# Nanobody variants against a Lacipirellulaceae DNA primase

The target was a DNA primase from Lacipirellulaceae, possibly a single domain of it.

Target sequence: MMYYGDNRRLDPIDFKALKAQISIIDLLELFEWQAIKARGDEVRGPCPVHGSSSPTSTIFAVSTSKNAWKCRKCEAGGNQLDLAAHYFDIPRDQCVRVAVALCRELGREIPRIEKRS

Starting nanobody: QVQLQESGGGLVQAGGSLRLSCTTSGFTSSIKSMSWFRQAPGEEREFVGAINLLFDITYYADSVKGRFTISRDNAKNTFYLQMNSLKTEDTAVYYCAAKIRLVGRVYDESSVDYWGQGTQVTVSS

A model of the two together, with the target as the first chain:
């Protein structure tokens, strides 16, 4: 297969693989968040977004295996990119931009779909 | 040595405009966000606005939204606060504040890593 041009500049981003480069655990570590209860893959603690008034609050729940979260006070939940957007107050239609920036911050490779050239 | 130096403060009439500058030097870690706070005499310091440099997104307090704009000039290591349609209640000492960590919200002054010395803005009627 012939290499054609600068593939890093022309190859489209693999959005599915990009999302997989970032786990909800990675975000919780970035936020310096610590669970106060844990059972299996579920962890609970104060909400990192609205900043729960009690340090013993368990209103924020995370499934680490599913990369899913929920906070009843925020009335919000979703996957790890939804959490990042919620934390940074970023529009949800910019999730790809958020994921790229987080990969760079974490020192992770930006996955691209390789094309024949 | 890490330094944040504000400039551009002064006296301006209500309805006028002023641009503050915050020049950075001596940082060994990348700046994650730059914020502006202000404090009037006898008041608590309050958030004015911020830019998150990781995402290039700006945030503004409701009291200044639409009137103030944050921008940057990377070549000069300088951040700006353009203040338009100034009101007497905008009178305060204005501080720039840098975060080198992502933890904490941009409007939470307790998460600020470095503070500037402040510059006085006085808006006369």

The site combined hydrophobic helix residues of the target, including L30, F31, F88, V98 and A101, with neighbouring loops and the acidic E32, D89 and E105. Numbering is sequential along each chain rather than by an antibody scheme. All structures and effects on binding described here were computed, and none was measured at the bench. Each variant was compared with the baseline, the best design up to that point.

## 1. L54->P

Binder L54, in CDR2, lay against target A101 and E105. Changing it to proline was predicted to diminish binding sharply, and no reliable bound arrangement emerged. Proline restricts the backbone and lacks an amide hydrogen, so it may have distorted the loop.

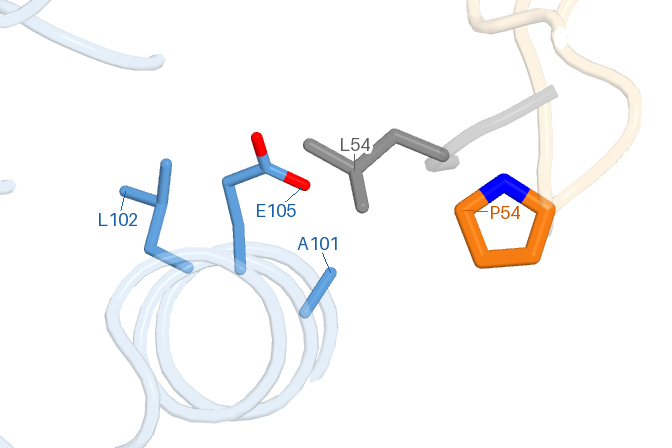
L54->P near target A101, L102 and E105, with the old side chain gray, the new one orange and target residues blue. These views use one predicted model apiece and draw its polar contacts as dashes; the text follows the consensus of the predictions, so the two can differ.

## 2. F55->V

Valine replaced binder F55, a CDR2 residue that nestled among target F88, I90, V98, A101 and L102 and made a backbone hydrogen bond to R97. The modelled interaction got much weaker, leaving the nanobody's position uncertain. Valine was probably too short to cover this hydrophobic patch.

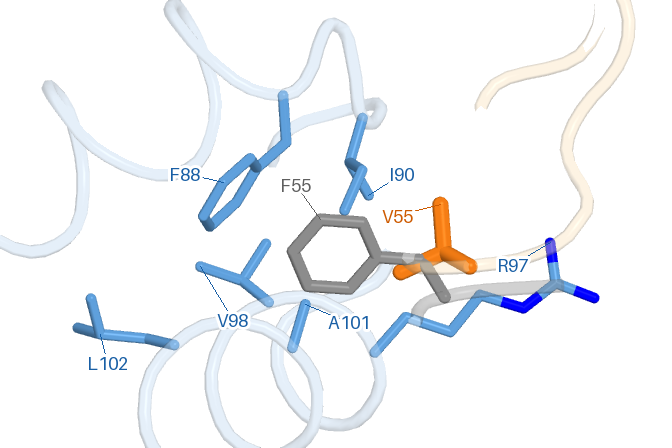
F55->V with target F88, I90, R97, V98, A101 and L102.

## 3. F55->V and I57->L

The same change at binder F55 was paired with leucine at I57, which had touched target I90 and R97. Predicted binding again fell far below the baseline, with no dependable docking. The leucine evidently could not make up for the missing ring.

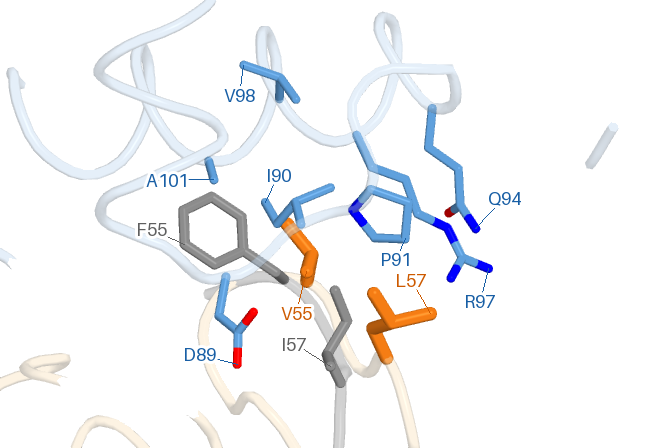
F55->V and I57->L with target residues including I90, R97, V98 and A101.

## 4. K32->N

In CDR1, binder K32 formed a salt bridge with target E105. With asparagine there, the modelled interaction became far weaker and the complex could not be placed with confidence. A short, neutral amide presumably lacked the reach and charge to pair with glutamate.

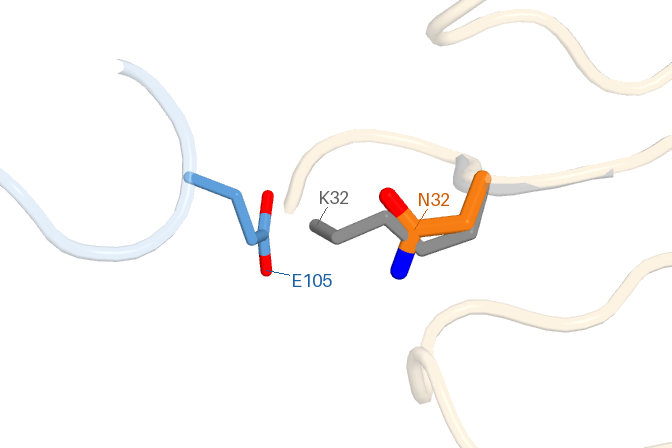
K32->N beside target E105.

## 5. Y59->S

Binder Y59, in CDR2, hydrogen-bonded to the backbone of target F88 and rested on D89. Serine was predicted to diminish binding greatly, and its contacts could not be assigned. It kept a hydroxyl, but likely needed tyrosine's ring to carry that group to the target.

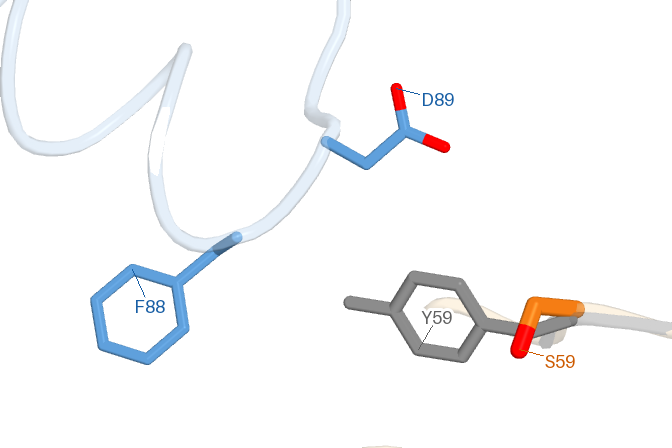
Y59->S beside target F88 and D89.

## 6. R101->K and L102->I

This variant altered two binder residues in CDR3: R101, which only grazed target E32, and L102, which contacted L30, F88 and E105. The modelled interaction got weaker.

K101 found no lasting partner, while I102 kept leucine's neighbours. Elsewhere, binder L54 lost target A101 and binder F55 lost target L102. This suggested that a CDR3 change could disturb how CDR2 sat, though neither change could be singled out.

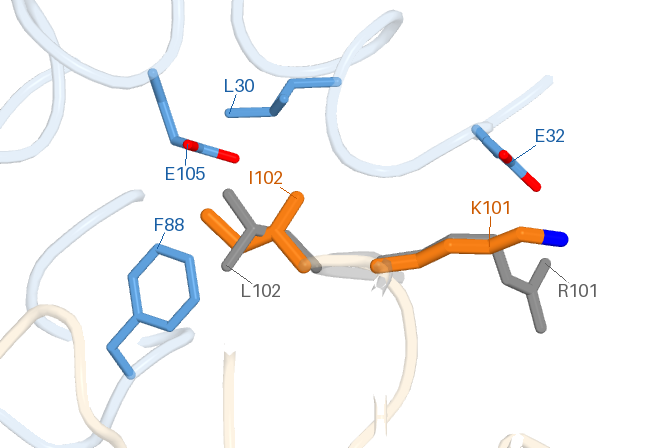
R101->K and L102->I with target L30, E32, F88 and E105.

## 7. L54->G and I57->G

Glycine replaced both binder L54, next to target A101 and E105, and binder I57, next to I90 and R97. Expected binding dropped steeply, and no convincing complex formed. Lost hydrophobic surface and a floppier CDR2 could both have contributed.

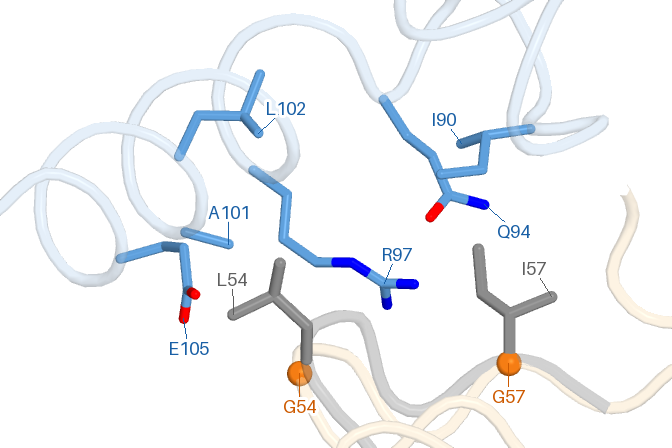
L54->G and I57->G with target residues including I90, R97, A101 and E105.

## 8. F55->D and L102->F

Binder F55, on the hydrophobic patch around target F88 and V98, became aspartate, and binder L102, against L30, F88 and E105, became phenylalanine. The modelled interaction was much weaker and its geometry unresolved. Burying a charge in that patch would be costly, but the new ring at 102 may have shared the blame.

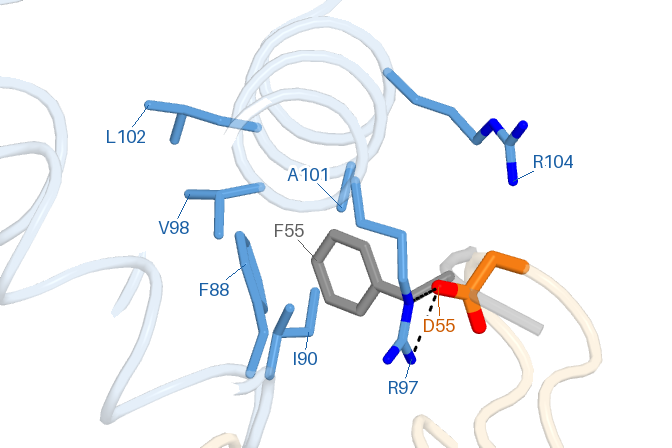
F55->D with target residues including F88, I90, V98, A101 and L102.

## 9. L102->M and V103->L

Binder L102 touched target L30, F88 and E105, and its neighbour V103 touched F31 and E32. Changing them to methionine and leucine was predicted to boost binding, and this variant became the baseline.

M102 lay against target L30, F31, E32 and Y87, with a backbone hydrogen bond to Y87, while L103 reached P48. Binder K32 switched its salt bridge from E105 to E32. Binder L54 and F55 both gained target L30, and L54 left A101 and E105. Flexible methionine and the longer leucine may have let the loops settle more snugly, although the credit belonged to the pair.

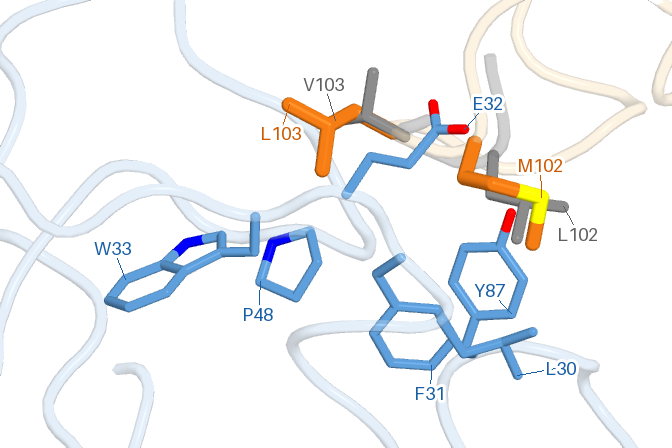
L102->M and V103->L with target L30, F31, E32, W33, P48 and Y87.

## 10. M102->F

Phenylalanine took the place of binder M102, which spanned target L30, F31, E32 and Y87. The modelled interaction weakened relative to the new baseline. F102 kept the backbone hydrogen bond to Y87 and most of the packing, but lost E32. A rigid ring probably followed this surface less well than an unbranched chain.

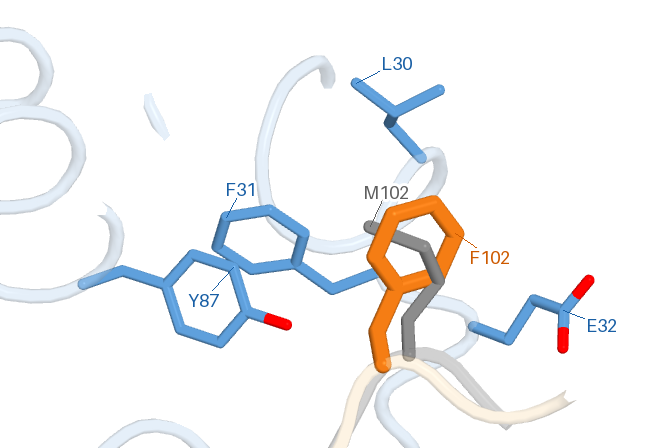
M102->F with target L30, F31, E32 and Y87.

## 11. F55->A

In the baseline, binder F55 now sat on target L30, F88, V98 and A101. Trimming it to alanine was predicted to diminish binding severely.

A55 touched only target I90, and the nanobody shifted. Binder N52 and L54 picked up contacts with F88, binder I57 traded F88 for R97, and the salt bridge from K32 to target E32 broke. Together with the valine result, this implied that the large ring anchored the binding position.

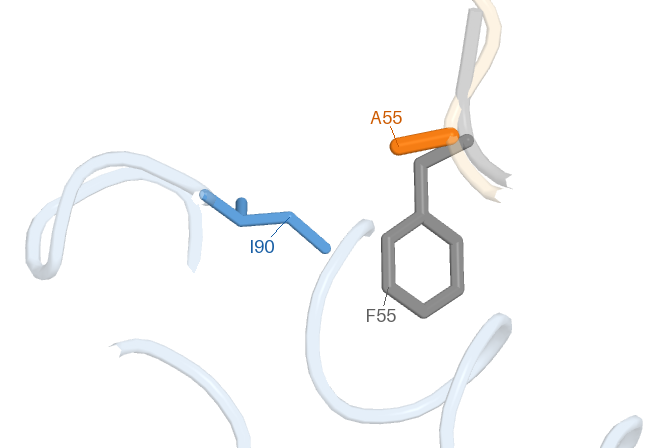
F55->A beside target I90.

## 12. K32->Q

Binder K32, now paired with target E32, was changed to glutamine. The computed interaction got far weaker, without a trustworthy bound structure. Glutamine is longer than asparagine yet also fared badly, pointing to positive charge as the likely requirement.

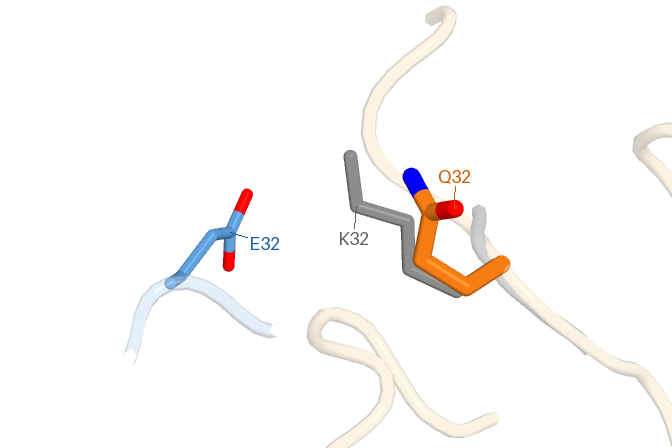
K32->Q beside target E32.

## 13. R105->I

Binder R105, in CDR3, lay along target V49 and D89 and hydrogen-bonded to the backbones of H86 and Y87 and the H86 side chain. Isoleucine brought a large loss in predicted binding, with no clear placement on the target. Its side chain cannot donate hydrogen bonds, so arginine's polar network was presumably lost.

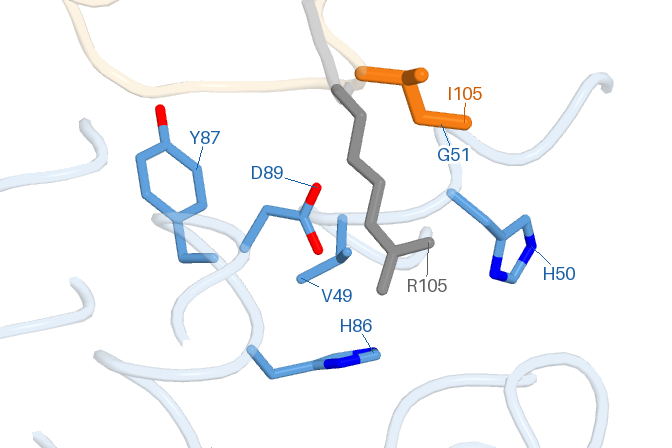
R105->I with target V49, H50, G51, H86, Y87 and D89.

## 14. Y107->E

Further along CDR3, binder Y107 leaned on target D89 and hydrogen-bonded to it. Glutamate made the modelled interaction much weaker, and the new contacts were too uncertain to read. The change removed a ring and probably put one negative charge beside another.

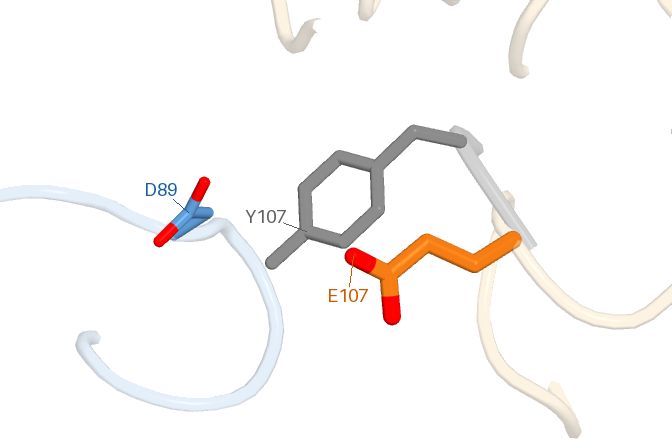
Y107->E beside target D89.

## 15. N52->F

Binder N52, in CDR2, made only glancing contact with target F88. With phenylalanine in its place the modelled interaction got stronger, and the change joined the baseline. F52 packed against F88, while binder L54 lost its contact with target L30. Pairing two aromatic rings likely buried this hydrophobic spot better than a small polar amide had.

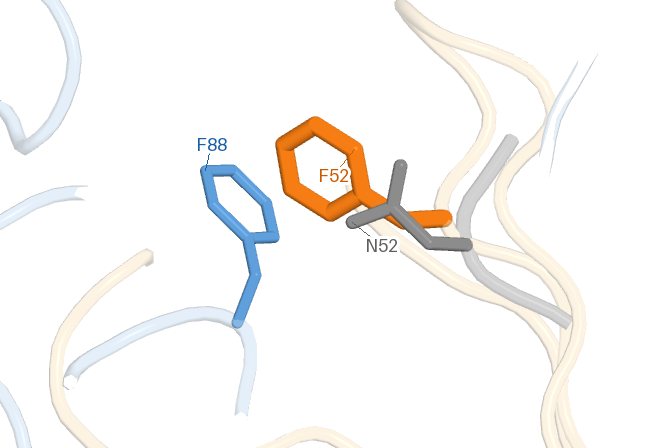
N52->F beside target F88.

## 16. D56->N

Binder D56, in CDR2, had no persistent contact with the target. Asparagine left predicted binding essentially unchanged, so the baseline was kept. N56 found no steady partner either, suggesting that this charge mattered little.

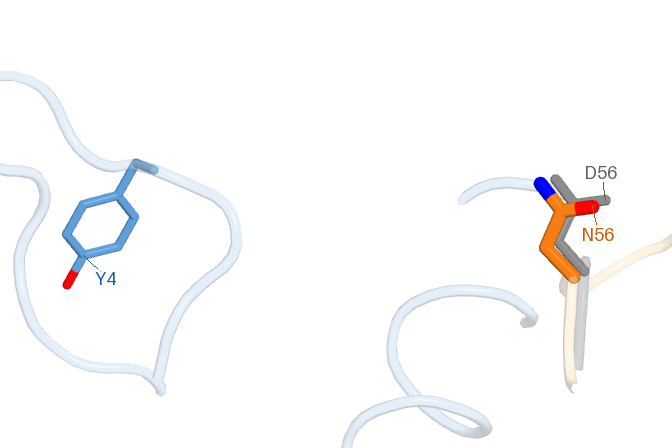
D56->N with target Y4.

## The resulting design

The best design was variant 15, carrying N52->F, L102->M and V103->L. Its modelled interaction was far stronger than that of the starting nanobody, and its interface was predicted with confidence.

Final sequence: QVQLQESGGGLVQAGGSLRLSCTTSGFTSSIKSMSWFRQAPGEEREFVGAIFLLFDITYYADSVKGRFTISRDNAKNTFYLQMNSLKTEDTAVYYCAAKIRMLGRVYDESSVDYWGQGTQVTVSS

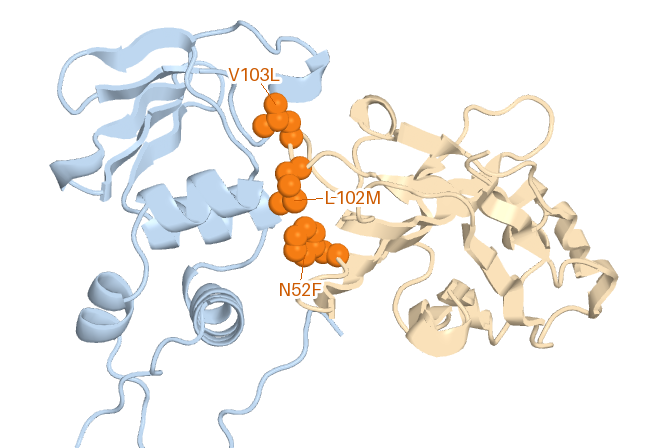
The final complex, with the target pale blue, the binder pale orange and side chains that differ from the start as orange spheres.

## What this target wants from a binder

The predictions favored aromatic CDR2 residues around target F88: binder F55 covering the hydrophobic patch, F52 against F88 itself, and Y59 reaching its backbone. In CDR3 they favored flexible M102 against target L30, F31 and Y87, together with L103, which in the final design touched P46, P48, G51 and S52.

Around this core, the preferred polar binder residues were a positive K32 facing target E32, a long hydrogen-bond donor at R105 for the H86 and Y87 backbones, and Y107 for D89.

The predictions argued against small side chains at binder positions 55 and 59, neutral amides at 32, proline at 54, phenylalanine at 102, isoleucine at 105 and an acid at 107, as well as paired glycines at 54 and 57.